Designing an antibody Fv against a DUF2750 domain-containing protein

A glutamate on a helix, with leucine and valine on either side, sits amid the site examined here. The target is a DUF2750 domain-containing protein from Aeromonadales, possibly one domain of it. Every structure and binding outcome below is a computational prediction, and none comes from an assay.

Target sequence: MSDSHQQDYQRFLDEVTANHVMWGVRFGEEWVVCDSSEFEDTEVMPVWSTEAEAKAQCIDEWAEYIPFEISLAEFLEVWVEDMSEDGVRIGPNWDEDLDGVELDVLELVKALA

Starting Fv: VH: QVQLQQPGTDLVKPGASVKLSCKASGYTYPNYFIHWVKQRPGQGLEWIGNIWTLVDITNQNEKFKNKATLTVDKSSSTAYMHLSSLTSEDSAVYYCAILRPRYDYWGQGTTLTVSS VL: DIVMTQSQKFMSTSVGDRVSVTCKASQNVNNYVAWYQQKPGQSPKALIYSASTRASGVPDRFTGSGSGTDFTLTISDVQSEDLTEYFCEQLYNLIYTFGGGTKLEIK

A model of the two together, with the target as the first chain:
């Protein structure tokens, strides 16, 4: 039986590879990050393969946040290094409850290759 | 402080091949791109391609698909560009670079002269 | 490939002037445009990233603007050292391209 979160992760890989963009959620200069479910004192940045999914998260206390595009080139050349230095993990295509696959950013980079 | 070291000049004969080097120092993160840029005398910048150091995957301008081959030796932090079947059209300065949104690092360029 | 067009190869200006260098992309590149300065005999140096963000150490007289397909580098209060060549570049996809360059010359 397949995990729906694993299917969401595979869809993220497929769509980012095809479209060369991903989306975070941002207010001003502050990006949304969440606490890791796997590690203490560790943050996870959720990202989505579509603007619509990122926008769906902009409700309740994040109603003033907006979806914000990150190109695949910028992600690979800048974000990966910055997140790795800060120990921030990545959460691709999390659902409405902010549940999904969480992984090291270098593992995501290898999967996108 | 990051430095990209390139040899200053190289002189080669038409029809030969050459392997240009770009040694990175001060940059230890394993995931970055080394870009290669051509500039003929008095002309603009022409992007040749890059190599993704983590997985040795390249992206190249179609114009250079059969001219340039990009590689990296991680143990020496040195990127290489192999240019084949040289003609006078290949006489140029060749830069290597790391291109970040807020910072860029460029080598000083290698002046390649293809002359009989 | 995404073509970046700098329609003016040369522009005349004077020290103290305000000058704008333009760049047009053949398709939407959002804000993924950088501007580079190159002085004779030197390597290029980034001035602007992300269409409008000034690179570290770049004087305030350099400003970038635009999004989508039309981009502008503006130099206010031109200094003599600014009379050199400028290139735009798109970084939207993994196949990067430069504009043809614009050289600022003394009037």
């Amino acid at each position: 039986m397949s995990d729906s979160h694993q299917q969401d992760y595979q869809r993220f890989l497929d769509e980012v590879t095809a479209n060369h963009v991903m989306w975070g959620v941002r207010f001003g200069e502050e990006w949304v990050v969440c606490d890791s479910s796997e590690f203490e004192d560790t943050e996870v940045m959720p990202v989505w393969s579509t603007e619509a999914e990122a926008k769906a998260q902009c409700i309740d206390e994040w109603a003033e946040y907006i979806p914000f595009e990150i190109s695949l080139a910028e992600f690979l050349e800048v974000w990966v290094e910055d997140m790795s230095e800060d120990g921030v993990r990545i959460g691709p295509n999390w659902d409405e409850d902010l549940d999904g696959v969480e992984l090291d950013v270098l593992e995501l980079v290898k999967a996108l290759a | 402080q990051v430095q990209l070291q390139q040899p200053g000049t190289d002189l080669v004969k038409p029809g030969a091949s050459v392997k240009l080097s770009c040694k990175a120092s001060g940059y230890t993160y394993p995931n970055y791109f080394i870009h290669w840029v051509k500039q003929r005398p008095g002309q603009g910048l022409e992007w040749i391609g890059n190599i993704w150091t983590l997985v040795d995957i390249t992206n190249q301008n179609e114009k250079f698909k059969n001219k340039a081959t990009l590689t990296v030796d991680k143990s020496s932090s040195t990127a290489y560009m192999h240019l084949s079947s040289l003609t006078s059209e290949d006489s140029a300065v060749y830069y290597c670079a790391i291109l970040r949104p807020r910072y860029d690092y460029w080598g000083q360029g290698t002046t390649l002269t293809v002359s009989s | 490939d995404i073509v970046m067009t700098q329609s003016q190869k040369f522009m005349s200006t004077s020290v103290g002037d305000r000058v704008s260098v333009t760049c047009k992309a053949s398709q939407n590149v959002n804000n993924y445009v950088a501007w580079y300065q190159q002085k004779p005999g030197q390597s290029p140096k980034a001035l602007i990233y992300s269409a409008s963000t000034r690179a570290s150490g770049v004087p305030d007289r350099f400003t970038g603007s635009g999004s989508g397909t039309d981009f502008t580098l503006t130099i206010s209060d031109v200094q003599s050292e600014d009379l050199t060549e400028y290139f735009c570049e798109q970084l939207y996809n993994l196949i990067y391209t430069f504009g043809g360059g614009t050289k600022l010359e003394i009037k």

Numbering runs sequentially along each chain. The glutamate is target E77, part of an acidic stretch with E69, E74, E81 and D82, next to a hydrophobic patch of L76, L106, V109 and A113. Each candidate is built on and compared with the working design, the best so far, which at first is the starting Fv.

Q: Is the candidate with heavy-chain Y29T, F33Y and P101M predicted to bind more strongly than the working design?

A: No, it is predicted to be about equivalent and is not kept. In CDR-H1, threonine loses the tyrosine's packing and hydrogen bonds around target V80, E81 and S84, while Y33 lies against target L76 and E77 as phenylalanine does. In CDR-H3, methionine adds target A73 and E74 to proline's contact with V78. Gains may offset losses.

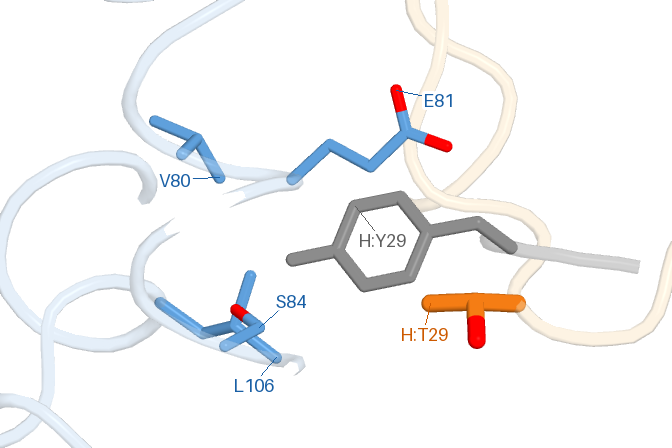
Heavy-chain Y29T near target V80, E81, S84 and L106, with the old side chain gray, the new one orange and target residues blue. These views use one predicted model apiece and draw its polar contacts as dashes; the text goes by what most predictions agree on, which may be fewer bonds.

Q: Do heavy-chain N31D and V55L with light-chain L91I reduce the modelled hold on the target?

A: Yes, the modelled hold is reduced, and the candidate is dropped. Beforehand, heavy-chain N31 hydrogen-bonds to the target L76 backbone, V55 rests on target K110 and A113, and light-chain L91 grazes target S71 and A73. The candidate cannot be placed reliably, so its contacts are unknown. Aspartate may be a poor replacement beside an acidic surface, but no substitution is isolated.

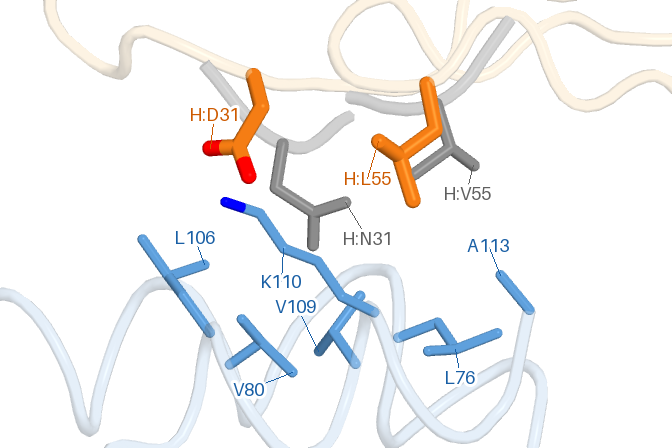
Heavy-chain N31D and V55L, overlaid on the working design's pose, near target L76, V80, K110 and A113.

Q: Would you expect heavy-chain L54Y to destabilise the complex?

A: No, the complex is predicted to be stabilised, and this becomes the working design. The CDR-H2 leucine touches target V109 and K110, whereas tyrosine lies against L106, and heavy-chain W52 loses target L76. A broad ring may cover this hydrophobic patch better, though the contacts alone do not explain the gain.

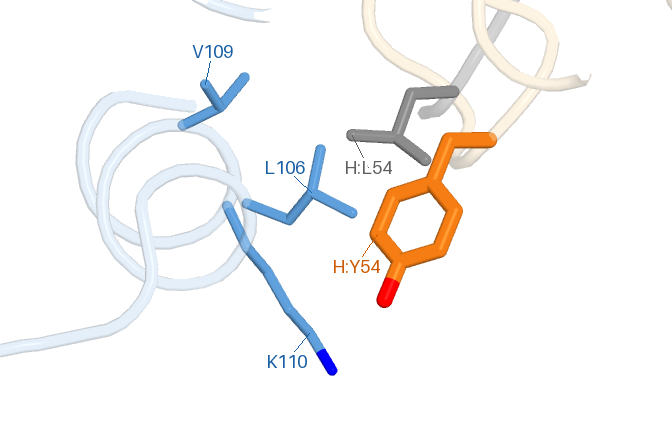
Heavy-chain L54Y near target L106, V109 and K110.

Q: Does the candidate with heavy-chain H35R and R100Y gain or lose predicted affinity?

A: It loses a great deal of predicted affinity and is discarded. In the working design, H35 in CDR-H1 hydrogen-bonds to target E77, while R100 in CDR-H3 bonds to the E77 backbone and forms a salt bridge with E81. No dependable pose emerges for the candidate. Tyrosine cannot supply that charge pairing, and arginine may not fit the histidine's place, so either could contribute.

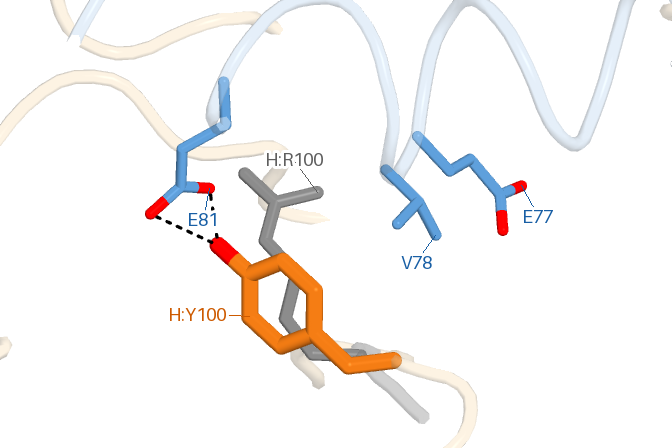
Heavy-chain R100Y near target E77, V78 and E81.

Q: What is the expected binding outcome of heavy-chain Y29L and Y54G with light-chain Y92G?

A: Binding is expected to be greatly diminished, so the working design stays. There, heavy-chain Y29 lies against target E81 and E85, Y54 against target L106, and light-chain Y92 in CDR-L3 skims target S71 and A73. The candidate's placement is too uncertain to show contacts. Removing three rings may strip away packing, and two glycines may loosen the loops.

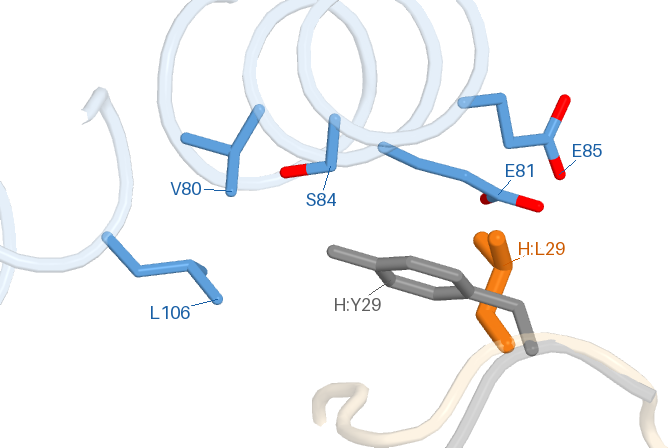
Heavy-chain Y29L, overlaid on the working design's pose, near target V80, E81, S84 and E85.

Q: Is the heavy-chain H35K candidate a stronger predicted binder than the working design?

A: No, it is predicted to be far weaker and is rejected. Histidine hydrogen-bonds to target E77, while the lysine candidate has no reliable pose. Lysine might seem a natural partner for glutamate, but this result and the earlier candidate carrying arginine suggest that the position needs histidine's compact shape more than a long, charged side chain.

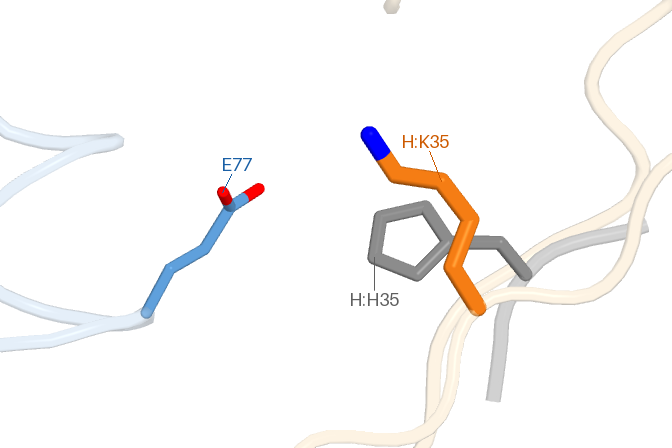
Heavy-chain H35K near target E77.

Q: Does heavy-chain P101F reduce the modelled hold on the target?

A: No, the modelled hold becomes firmer, and the substitution is carried forward. Proline touches only target V78, while phenylalanine covers both V78 and E74. The larger side chain probably fills space along the helix that proline leaves open.

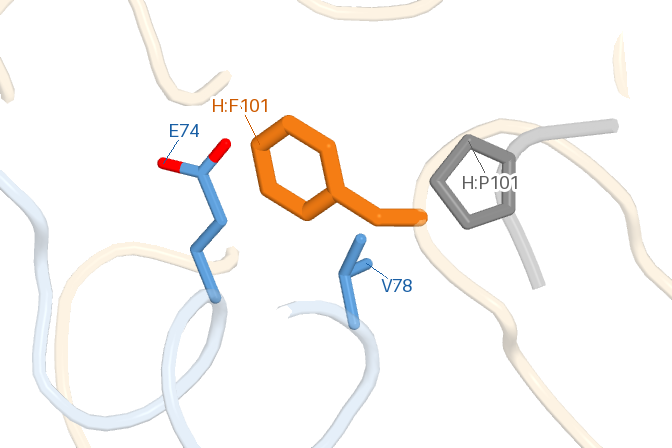
Heavy-chain P101F near target E74 and V78.

Q: Would you expect heavy-chain Y29R and Y54F to destabilise the complex?

A: No, predicted stability stays about the same, and neither is adopted. Arginine retains tyrosine's packing on target E81 and adds salt bridges to E81 and D82. At position 54, phenylalanine keeps target L106 but loses K110. The new charge pairs bring no net benefit, perhaps because water competes for them or the other substitution offsets them.

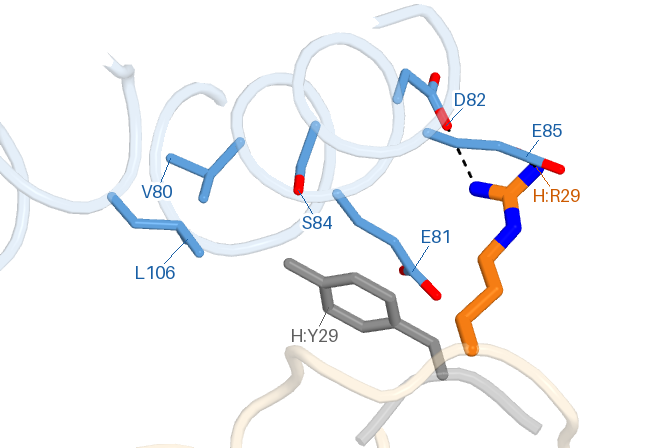
Heavy-chain Y29R near target V80, E81, D82 and S84.

Q: Does the heavy-chain F101M candidate gain or lose predicted affinity?

A: Neither; predicted affinity is roughly conserved, and phenylalanine stays. Methionine covers the same target E74 and V78 and also reaches A73. Nearby, heavy-chain Y103 gains a hydrogen bond to target E81, while R100 loses its salt bridge to D82. A flexible hydrophobic chain seems to fill this space about as well as a ring.

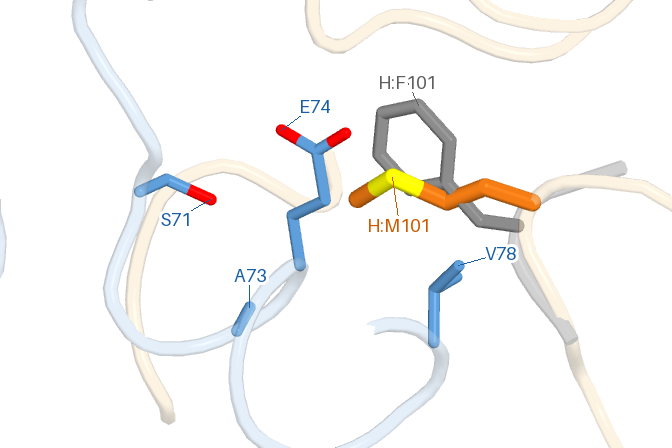
Heavy-chain F101M near target S71, A73, E74 and V78.

Q: What is the expected binding outcome of heavy-chain I57K with light-chain N31R and Y32S?

A: Binding is expected to improve, and all three enter the working design. In CDR-L1, arginine packs against target E69 and hydrogen-bonds to it through the backbone, where asparagine has no lasting contact. Serine gives up tyrosine's bonds to target E69, S71 and E74, and heavy-chain K57 only brushes target A113, on which isoleucine rests. Added positive charge may suit this acidic target, but the credit cannot be divided.

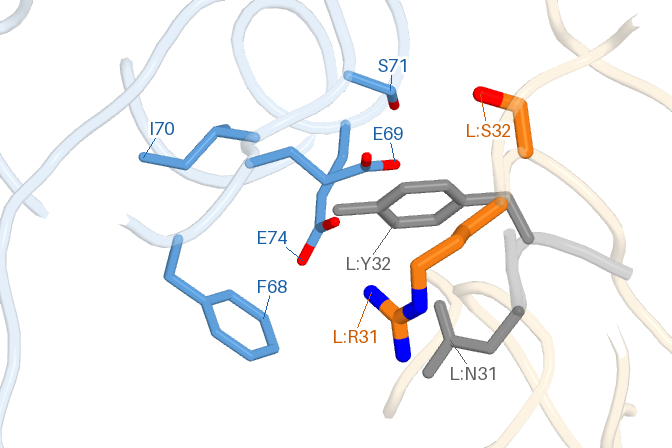
Light-chain Y32S and N31R near target F68, E69, I70, S71 and E74.

Q: Is the light-chain I95L candidate a stronger predicted binder than the working design?

A: No, the prediction is about equivalent, and isoleucine remains. Neither side chain at this CDR-L3 position keeps contact with the target, which probably explains why the swap matters little despite some shifting contacts elsewhere.

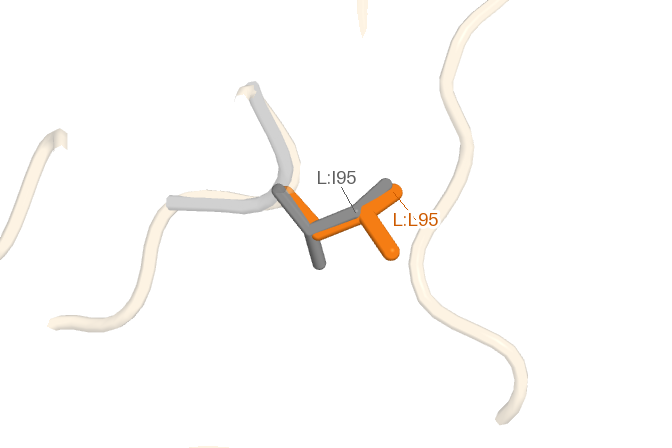
Light-chain I95L, with no target residue close enough to be drawn.

Q: Do heavy-chain F101R and light-chain S32Y reduce the modelled hold on the target?

A: No, the modelled hold becomes firmer, and both are carried forward. Phenylalanine by now only skims target E77 and V78, whereas arginine packs on both and forms a salt bridge with E77. The restored tyrosine, unlike serine, packs on target S71 and hydrogen-bonds to the E69 and S71 backbone and the E69 side chain. Light-chain R31 also gains a salt bridge to target E74. Either substitution could be responsible, or both.

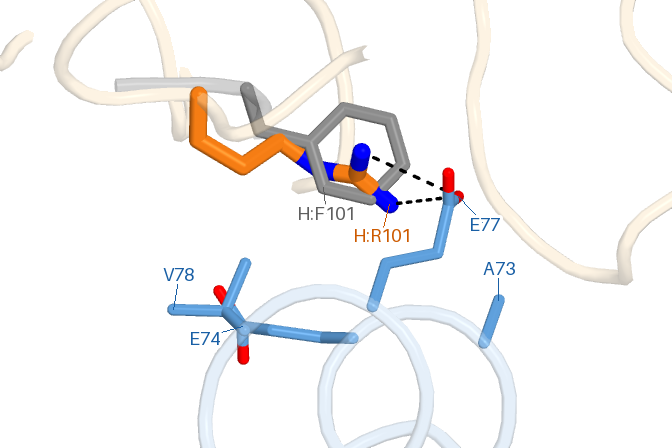
Heavy-chain F101R near target A73, E74, E77 and V78.

Q: Would you expect light-chain N30K to destabilise the complex?

A: No, predicted stability is about the same, and the substitution is left out. Asparagine hardly reaches target E69, while lysine packs against it and forms a salt bridge. However, light-chain Y32 loses its bond to the E69 backbone, so this may simply trade one interaction for another.

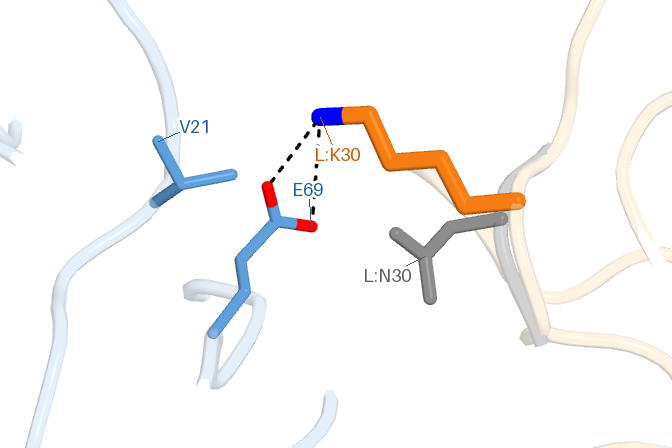
Light-chain N30K near target V21 and E69.

Q: Does the candidate with heavy-chain L99K and light-chain R31K and Y32L gain or lose predicted affinity?

A: Neither; predicted affinity is roughly conserved, and the working design stands. Heavy-chain position 99 only grazes the target with either residue. Light-chain K31 loses arginine's packing on target F68 and its bonds to E69 and E74, and L32 keeps the packing on target S71 without tyrosine's hydrogen bonds. The contacts do not explain why these losses cost so little.

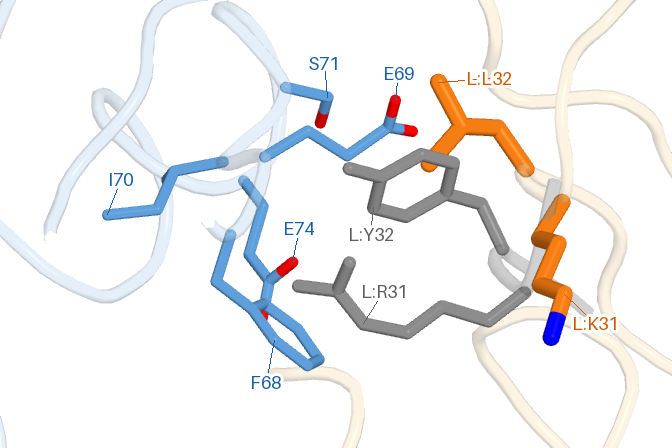
Light-chain Y32L and R31K near target F68, E69, I70, S71 and E74.

Q: What is the expected binding outcome of heavy-chain W52Y, R100T and R101M?

A: Binding is expected to diminish, and the candidate is set aside. In CDR-H2, tryptophan spans target L76, V109 and A113, but tyrosine reaches only V109. T100 loses arginine's salt bridges to target E81 and D82 and its bonds to the E77 and V78 backbone. M101 shifts to target A73 and E74, giving up the E77 salt bridge. Lost packing and lost charge are both plausible causes.

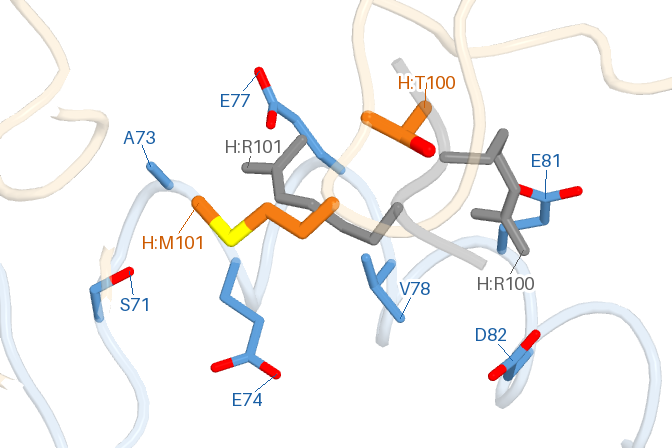
Heavy-chain R101M and R100T near target A73, E74, E77, V78, E81 and D82.

Q: Is the candidate with heavy-chain Y54F and R101M and light-chain Y32W a stronger predicted binder?

A: No, it is predicted to be weaker and is not kept. F54 covers target L106, V109 and K110 just as tyrosine now does. M101 keeps target V78 and adds E74 but cannot pair with E77. Light-chain W32 lies across target E69, I70 and S71 without tyrosine's hydrogen bonds, and light-chain R31 loses its E74 salt bridge. The polar losses may together account for the decline.

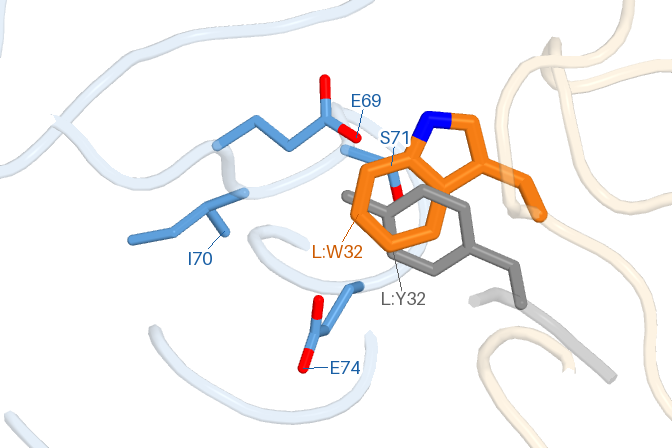
Light-chain Y32W near target E69, I70, S71 and E74.

Q: Does heavy-chain R100D reduce the modelled hold on the target?

A: Yes, the modelled hold is reduced, so arginine stays. Its salt bridges to target E81 and D82 and its bonds to the E77 and V78 backbone disappear, and aspartate sets a negative charge close to E81. Attraction probably turns to repulsion, in keeping with the weaker predictions for the candidates carrying tyrosine or threonine here.

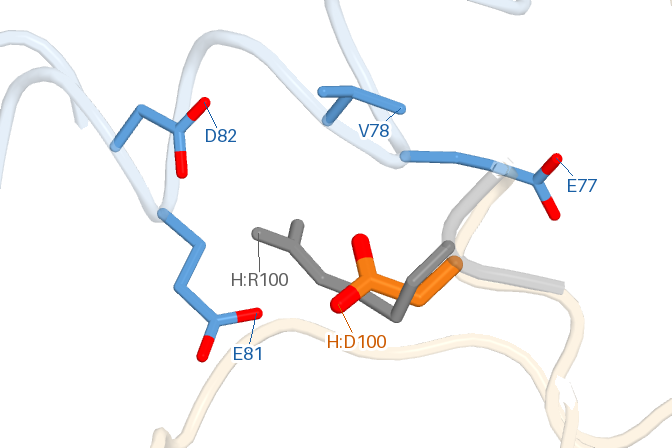
Heavy-chain R100D near target E77, V78, E81 and D82.

Q: Would you expect light-chain Y96R to destabilise the complex?

A: Yes, the complex is predicted to be greatly destabilised, and tyrosine stays. This CDR-L3 ring packs on target A73 and E77 and hydrogen-bonds to E77. Arginine forms a salt bridge with E77 but loses the packing, and heavy-chain R101 loses its own bridge to that glutamate. The two arginines may be competing for one partner.

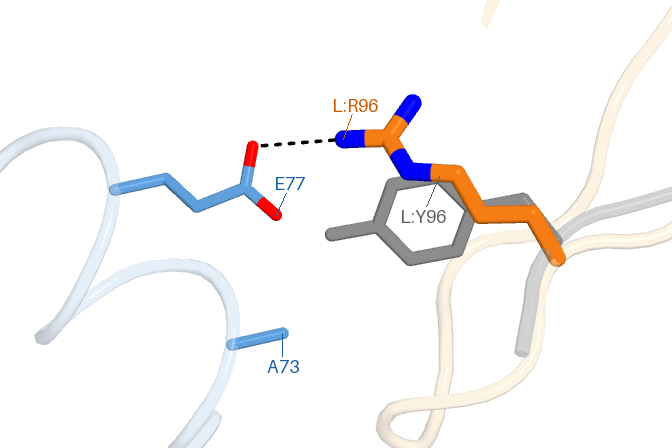
Light-chain Y96R near target A73 and E77.

The best design overall is the candidate that introduces heavy-chain F101R and restores light-chain Y32. It differs from the start by heavy-chain L54Y, I57K and P101R and light-chain N31R, and is predicted to bind far better, with a confidently modelled interface.

Final Fv: VH: QVQLQQPGTDLVKPGASVKLSCKASGYTYPNYFIHWVKQRPGQGLEWIGNIWTYVDKTNQNEKFKNKATLTVDKSSSTAYMHLSSLTSEDSAVYYCAILRRRYDYWGQGTTLTVSS VL: DIVMTQSQKFMSTSVGDRVSVTCKASQNVNRYVAWYQQKPGQSPKALIYSASTRASGVPDRFTGSGSGTDFTLTISDVQSEDLTEYFCEQLYNLIYTFGGGTKLEIK

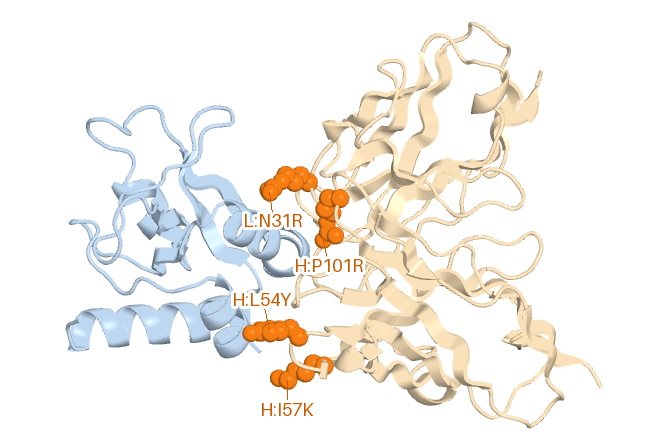
The whole final complex, with the target pale blue, the binder pale orange and side chains that differ from the start as orange spheres.

The predictions favor a binder that meets target E77 with well-fitted partners: a compact histidine at heavy-chain 35 and a tyrosine at light-chain 96 that both packs and hydrogen-bonds. They favor arginine at heavy-chain 100, facing target E81 and D82, and a large side chain at heavy-chain 101, where arginine can lie along target V78 and also pair with E77.

On the hydrophobic patch they favor aromatic coverage, with tyrosine over leucine at heavy-chain 54 and, less certainly, tryptophan at 52. Heavy-chain Y29 and light-chain R31 and Y32 extend the interface toward target S84 and E69, though equivalent candidates suggest these positions tolerate alternatives. The predictions argue against negative charge at heavy-chain 100, removing several rings at once, and replacing heavy-chain H35 or light-chain Y96 with a long basic side chain. Even on this acidic target, positive charge seems to help only where it fits without displacing an existing interaction.